Redesigning a minibinder against a Clostridium YbjN domain-containing protein

Target, a YbjN domain-containing protein from an unclassified Clostridium (possibly a single domain): MMRNAELFKGYLDKNNLYADTWSEGEKTFFQFQQKLKSGPAGRLLVIFGGDTLVSVYALDYVSLSNTARKDYMYRVLNDLNMKYTYHKFLLDQDNNIMTSSFIPFSNNFSEEVVMELLFGSLNVMEEEYATLMKAMWS

Starting binder, 94 residues: SPEENQFNLQLALIAFGLAKLSSEQVESLVRQALTEAGFPPETIEKMMRILKASKDKEEGLRNVARELYREDPDKAFEFLSSVMQRVMEARRRQ

Modelled complex:
Amino acid sequence: MMRNAELFKGYLDKNNLYADTWSEGEKTFFQFQQKLKSGPAGRLLVIFGGDTLVSVYALDYVSLSNTARKDYMYRVLNDLNMKYTYHKFLLDQDNNIMTSSFIPFSNNFSEEVVMELLFGSLNVMEEEYATLMKAMWS
Amino acid sequence: SPEENQFNLQLALIAFGLAKLSSEQVESLVRQALTEAGFPPETIEKMMRILKASKDKEEGLRNVARELYREDPDKAFEFLSSVMQRVMEARRRQ
């Protein structure tokens, strides 16, 4: 586990927060299970790309089960991406809708940046959940 | 427990989100969230006293949230969800 990931782990421990944690090469992963207010369960994934990158994803909250709407959903996601600066809405290769965000670092890592990305990821998924469901089914 | 961890993560995110709000804004949105979650007036006023007696607004929210969780985890979760939504709205207006 590299320095910035160790710092984030220390922050989690200090706040009595559990994340499922693993490493692949120089990458370290922290995964949280988290529900939206509207009820759907999903997960938040934090990835440390060595000491130079932090990526945050909101995953598994929405699946494109009505695949006839896939082309329309791409247009909706493009509109959302024009609306949000720090968070991208994507359709993954398993037809799950996800958000993605990242911040590069050189020597200025801050746990606050990770918390801001986590806060924003949960927020934009919650705010747009109804939009995505409407696009899929209406 | 997984449920308590979800509560604690949401609480940590909300406490972070409060940093740019005034104490008056936080008091207002906490009262509104307690009302929305359906707590009786006596409980609301008790929680507002805890909030105001705490060292700062972040600690105050943690103290209120944990007191509510100890008594009724489901309603405490409803409270935090309402606070989260209101914090998001308040930050957008700034």

The target site has a hydrophobic center, including Leu17, Phe32, Met115, Leu118, Phe119 and Leu122, bordered by Lys35, Lys37 and glutamates 112, 116, 126 and 127. The binder meets it with helix 1, carrying Leu9, Leu13 and Phe16, and helix 5, carrying Met84, Met88, Arg91 and Arg92. Each trial makes swaps in the best binder so far, the incumbent. All structures and binding effects here are computed, not measured.

Trial 1. With phenylalanine in place of both Leu9 and Ala12, the complex is likely tighter than with the starting binder. Phe9 keeps target Phe32 and trades Leu17 for Gln34, Leu44 and Leu118. Where alanine only grazes the target, Phe12 covers its Tyr11, Asn15, Leu17 and Met115. The rings probably bury more hydrophobic surface, and both carry forward.

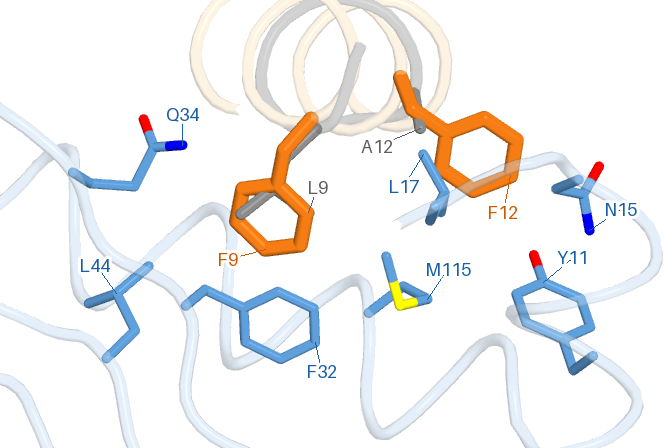
Phenylalanines (orange) in place of Leu9 and Ala12 (gray), with target residues (blue) including Tyr11, Leu17 and Phe32. Only one of the repeated predictions is pictured each time, with dashes for its possible hydrogen bonds; the text goes by what most predictions agree on, which may be fewer bonds.

Trial 2. Once valine is in place of Leu13 and lysine in place of Arg92, binding is expected to increase. Val13 retains target Met115, Leu118 and Phe119 and adds Leu122, while position 92 loses its salt bridge to target Glu127. Binder Gln10 gains a hydrogen bond to the target's Lys35 backbone, perhaps because the smaller valine lets helix 1 settle. Both swaps stay.

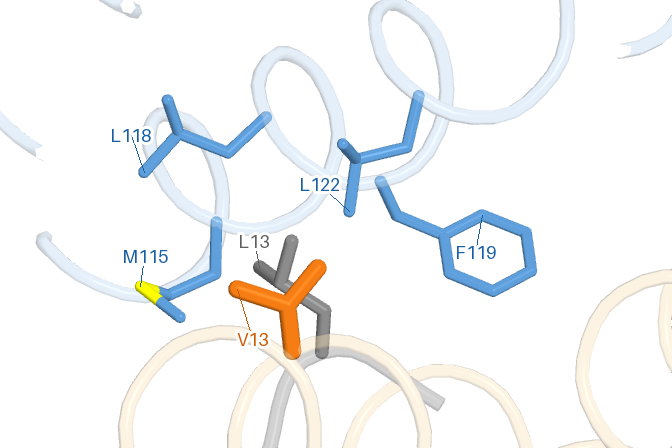
Valine in place of Leu13, beside target Met115, Leu118, Phe119 and Leu122.

Trial 3. The predicted effect of tyrosine in place of Phe12 and leucine in place of both Phe16 and Arg91 is strongly detrimental. Tyr12 adds a hydrogen bond to target Tyr11, but Leu16 loses target Glu112 and Glu116, and Leu91 gives up arginine's bridge to Glu116 and contact with Phe119. These losses plausibly outweigh the gain, and the incumbent stands.

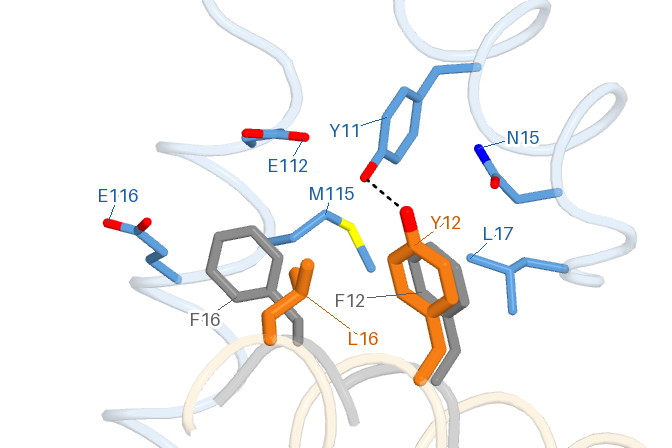
Tyrosine in place of Phe12 and leucine in place of Phe16, near target Tyr11 and Met115.

Trial 4. The complex bearing tryptophan in place of Asn5, isoleucine in place of Phe12 and tyrosine in place of Phe16 is likely looser. Trp5 rests on target Tyr18 as asparagine does, and Tyr16 adds a hydrogen bond to target Glu116. Ile12, however, falls short of target Tyr11 and Met115, a possible cause. None is kept.

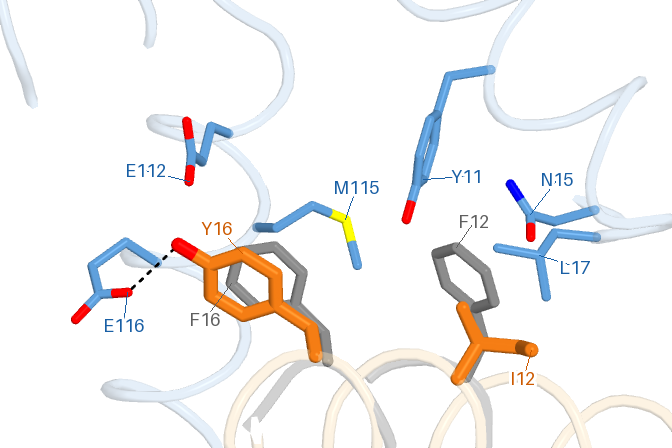
Isoleucine in place of Phe12 and tyrosine in place of Phe16, near target Leu17 and Glu116.

Trial 5. With phenylalanine in place of Asn8, isoleucine in place of Val13 and tyrosine in place of Arg91, binding is expected to fall sharply. Position 8 still only brushes target Leu17, Ile13 loses target Met115, and Tyr91 holds neither target Glu116 nor Phe119. Removing a charge pair without adding useful packing may explain the drop. The incumbent remains.

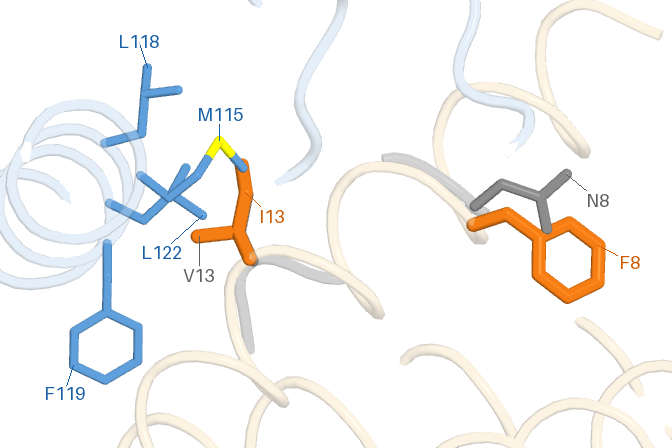
Isoleucine in place of Val13 and phenylalanine in place of Asn8, with target Met115 and Phe119.

Trial 6. Isoleucine in place of Val13 with lysine in place of Met84 has a detrimental computed effect. Ile13 keeps valine's partners, while Lys84 forms a salt bridge to target Glu126 but leaves Leu122. An exposed charge pair may compensate poorly for hydrophobic packing, though isoleucine's bulk could also matter. Both are dropped.

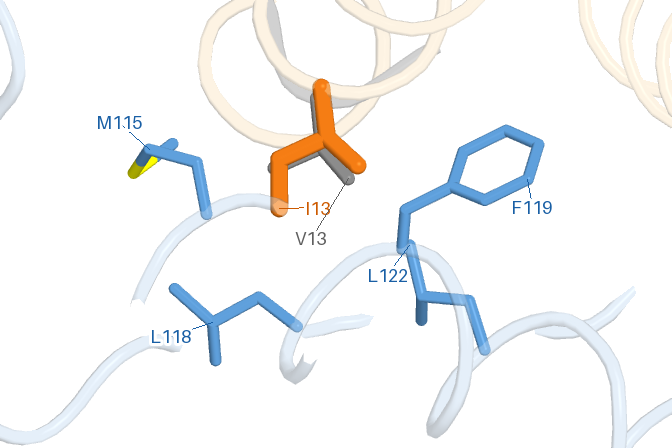
Isoleucine in place of Val13, facing target Met115, Leu118, Phe119 and Leu122.

Trial 7. With isoleucine in place of Phe9 and leucine in place of Val13, the complex is likely much looser. Ile9 touches target Phe32 and Gln34 but misses Leu44 and Leu118, and Leu13 loses target Met115 and Leu122. Helix 1 appears to fit the hydrophobic center less well, and neither swap survives.

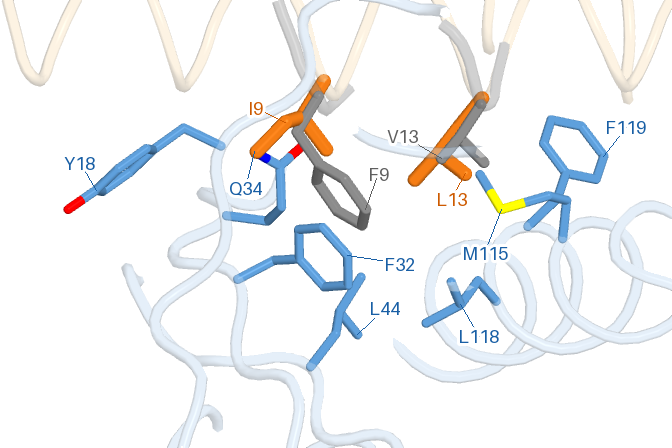
Isoleucine in place of Phe9 and leucine in place of Val13, near target Phe32, Leu44 and Leu118.

Trial 8. Given tryptophan in place of Phe12, tyrosine in place of Phe16 and valine in place of Gly17, binding is expected to decrease. Trp12 additionally reaches target Phe8 and Leu12, Val17 meets target Phe119, and Tyr16 hydrogen-bonds to target Glu112 while leaving Glu116. These mostly richer contacts do not explain the result. The incumbent holds.

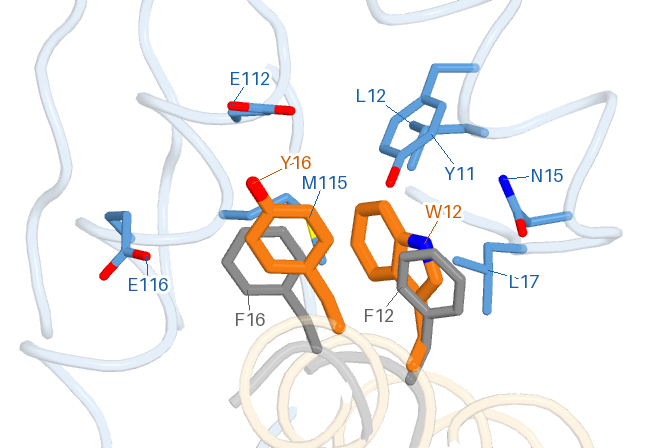
Tryptophan in place of Phe12 and tyrosine in place of Phe16, near target Tyr11, Leu12 and Glu112.

Trial 9. The modelled effect of tyrosine in place of both Asn8 and Phe16 is unfavorable. Tyr8, like asparagine, hardly reaches target Leu17. Tyr16 keeps its packing and hydrogen-bonds to target Glu116, but that bond may not repay the cost of stripping water from both groups. Neither swap is retained.

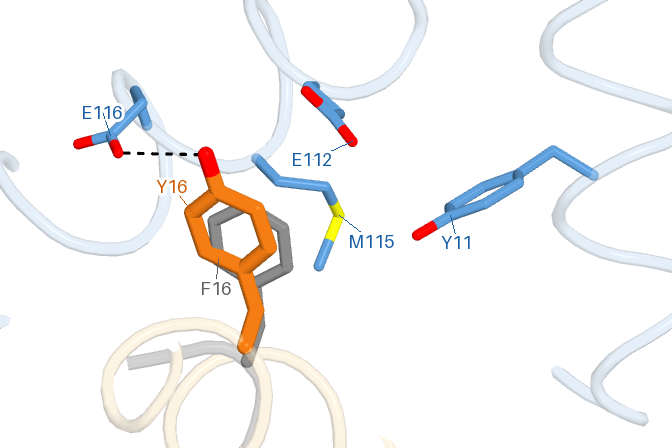
Tyrosine in place of Phe16, beside target Glu112, Met115 and Glu116.

Trial 10. The complex with isoleucine in place of Met88 is likely tighter. Methionine lies against target Phe119 and Asn123, whereas isoleucine lies along Asn123, Glu126 and Glu127. Binder Met84 now takes up target Phe119, and binder Gln85 meets target Lys37. The stiffer, branched side chain may seat helix 5 better, and it joins the incumbent.

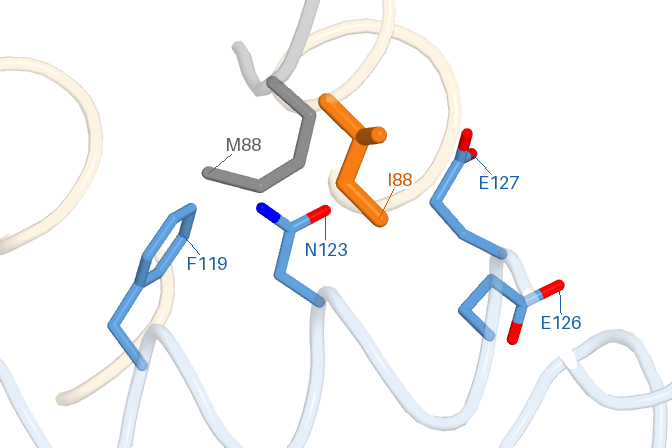
Isoleucine in place of Met88, with target Phe119, Asn123, Glu126 and Glu127.

Trial 11. Once tyrosine is in place of Arg91, binding is expected to weaken. Arginine lies against target Phe119, which tyrosine only skims. A flexible, positive side chain probably better suits this aromatic patch beside target Glu116. Arg91 stays.

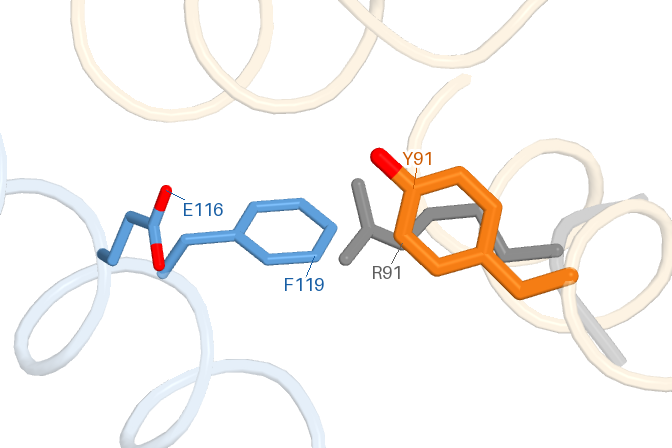
Tyrosine in place of Arg91, near target Glu116 and Phe119.

Trial 12. The predicted effect of lysine in place of Phe16, leucine in place of Lys75 and asparagine in place of Phe77 is favorable. Lys16 gives up target Met115 and Glu116 but forms a salt bridge with Glu112. On helix 5, position 75 remains off the interface, and Asn77 largely releases target Lys35. Charge pairing is a plausible explanation, though no trial isolates it. All three carry forward.

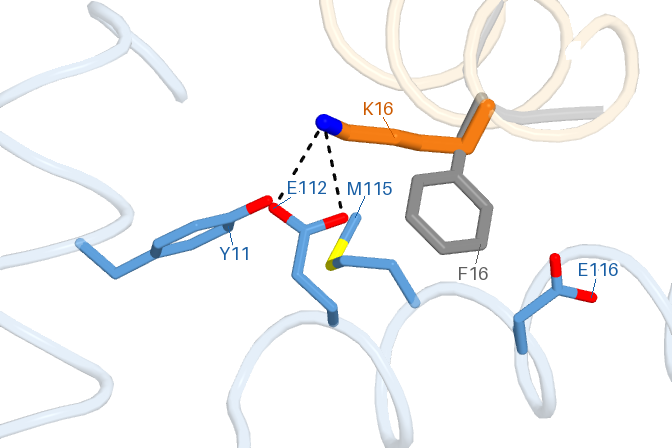
Lysine in place of Phe16, with target Glu112, Met115 and Glu116.

Trial 13. With glutamate in place of Asp74, the complex is likely about as tight as the incumbent's. This helix 5 swap preserves charge, and neither side chain has a lasting contact with the target. Asp74 stays.

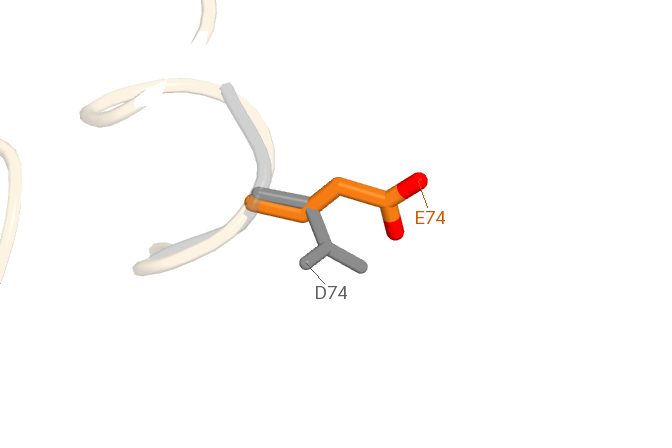
Glutamate in place of Asp74, with no target residue close enough to draw.

Trial 14. With leucine in place of Val13, binding is expected to decrease. Leucine adds target Met115 to Leu118, Phe119 and Leu122, but packing is lost between binder Lys16 and target Glu112, and between binder Val87 and target Phe119. The extra bulk may push its neighbors away from the surface. Valine remains.

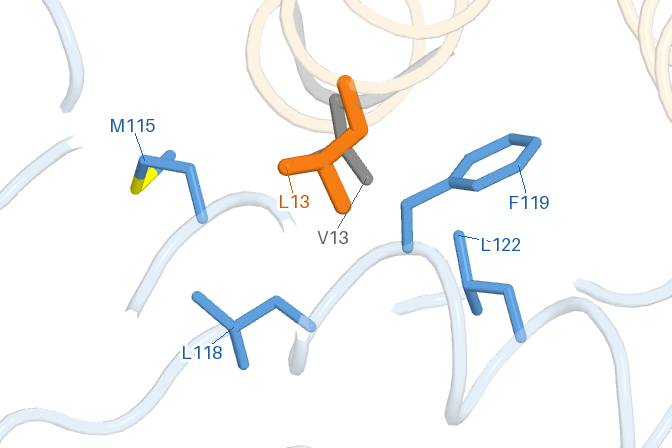
Leucine in place of Val13, against target Met115, Leu118, Phe119 and Leu122.

Trial 15. The computed effect of tyrosine in place of Phe39, methionine in place of Arg62 and leucine in place of Met84 is roughly neutral. Positions 39, in a loop, and 62, on helix 4, do not engage the target. Leu84 keeps target Leu122 and exchanges Leu36 for Phe119, apparently an even hydrophobic trade. The incumbent is unchanged.

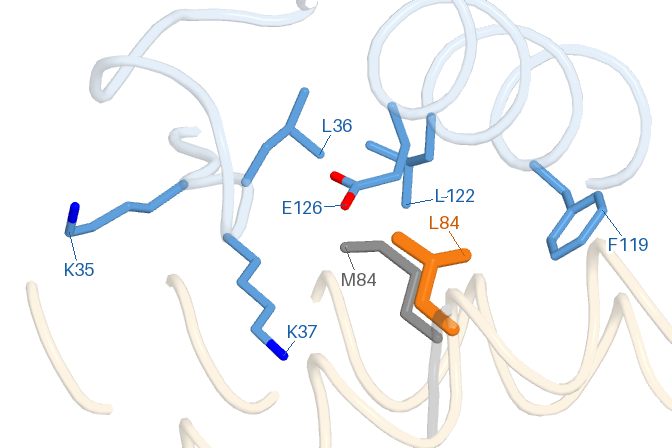
Leucine in place of Met84, near target Leu36, Phe119 and Leu122.

Trial 16. The complex bearing phenylalanine in place of Val13 and histidine in place of Ile88 is likely far looser. Phe13 adds target Met115, but binder Gln10 loses its bond to the target's Lys35 backbone and binder Phe9 leaves target Leu44, suggesting crowding. His88 hydrogen-bonds to target Asn123 and Glu127 while surrendering packing against Glu126 and Glu127. Both are discarded.

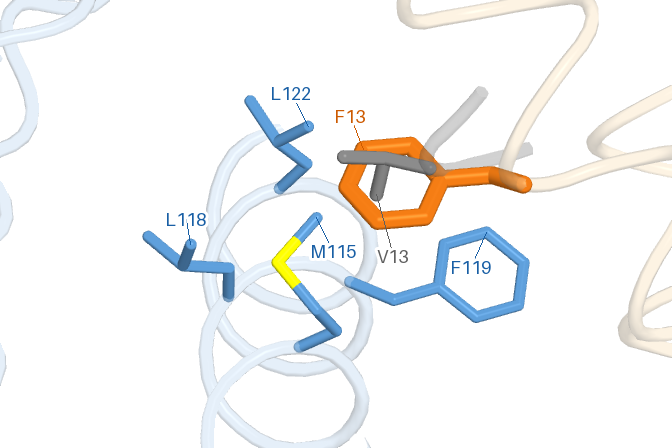
Phenylalanine in place of Val13, among target Met115, Leu118, Phe119 and Leu122.

Trial 17. With arginine in place of both Pro2 and Lys46, and lysine in place of Arg93, binding is expected to stay about level. Arg2, at the start of helix 1, gains a contact with target Gln33, perhaps too peripheral to matter. The other swaps, on helices 3 and 5, conserve charge outside the interface. None is adopted.

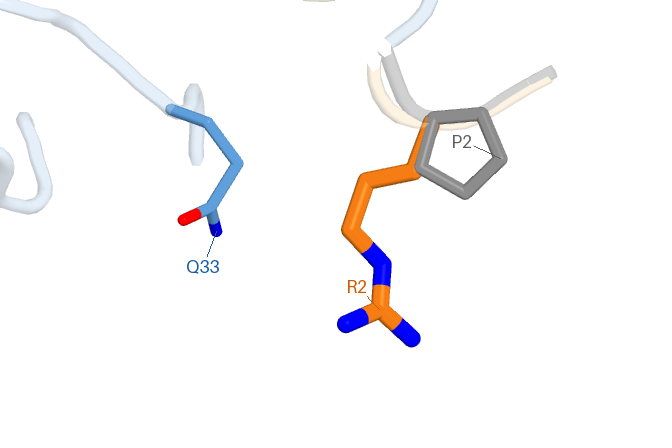
Arginine in place of Pro2, beside target Gln33.

Trial 18. The predicted effect of arginine in place of Met84 is strongly detrimental. Arginine reaches target Phe119 and forms a salt bridge with Glu126, but abandons Leu36 and Leu122. As with lysine here, a charge pair seems a poor substitute for hydrophobic cover. Met84 stays.

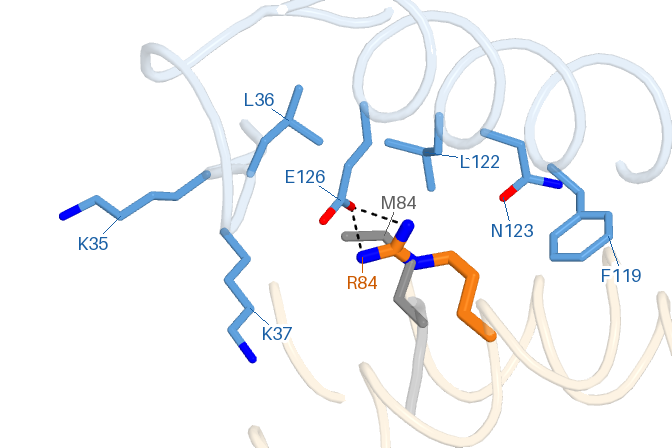
Arginine in place of Met84, with target Leu36, Phe119, Leu122 and Glu126.

The best design comes from trial 12 and is predicted to bind far better than the start. It carries Phe9, Phe12, Val13, Lys16, Leu75, Asn77, Ile88 and Lys92.

Final binder: SPEENQFNFQLFVIAKGLAKLSSEQVESLVRQALTEAGFPPETIEKMMRILKASKDKEEGLRNVARELYREDPDLANEFLSSVMQRVIEARKRQ

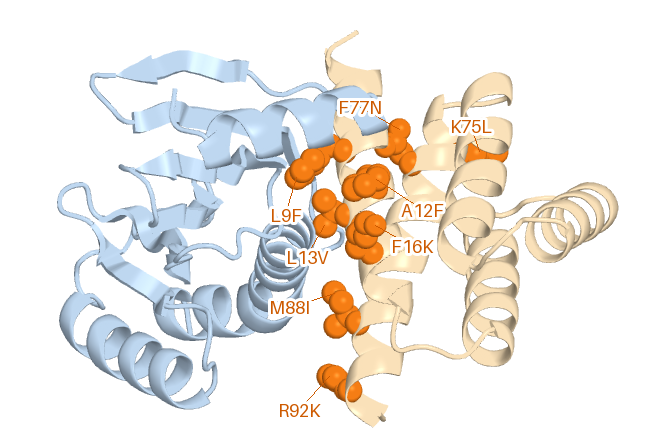
The final complex, with the target pale blue, the binder pale orange and changed side chains as orange spheres.

On helix 1, the predictions favor phenylalanine at 9 against target Phe32, Leu44 and Leu118, phenylalanine at 12 against target Tyr11, Leu17 and Met115, and a compact valine at 13. Binder Gln10 bonds to the target backbone, and lysine at 16 complements target Glu112.

On helix 5, they favor methionine or leucine at 84 over target Leu122, isoleucine at 88, and arginine at 91 beside target Phe119 and Glu116. Binder Lys92 also pairs with target Glu127 in the final model. The predictions argue against larger residues at 13, positive charge at 84 and replacing Arg91. Less certainly, because these swaps come only in combination, they disfavor isoleucine at 9 or 12 and tyrosine at 16.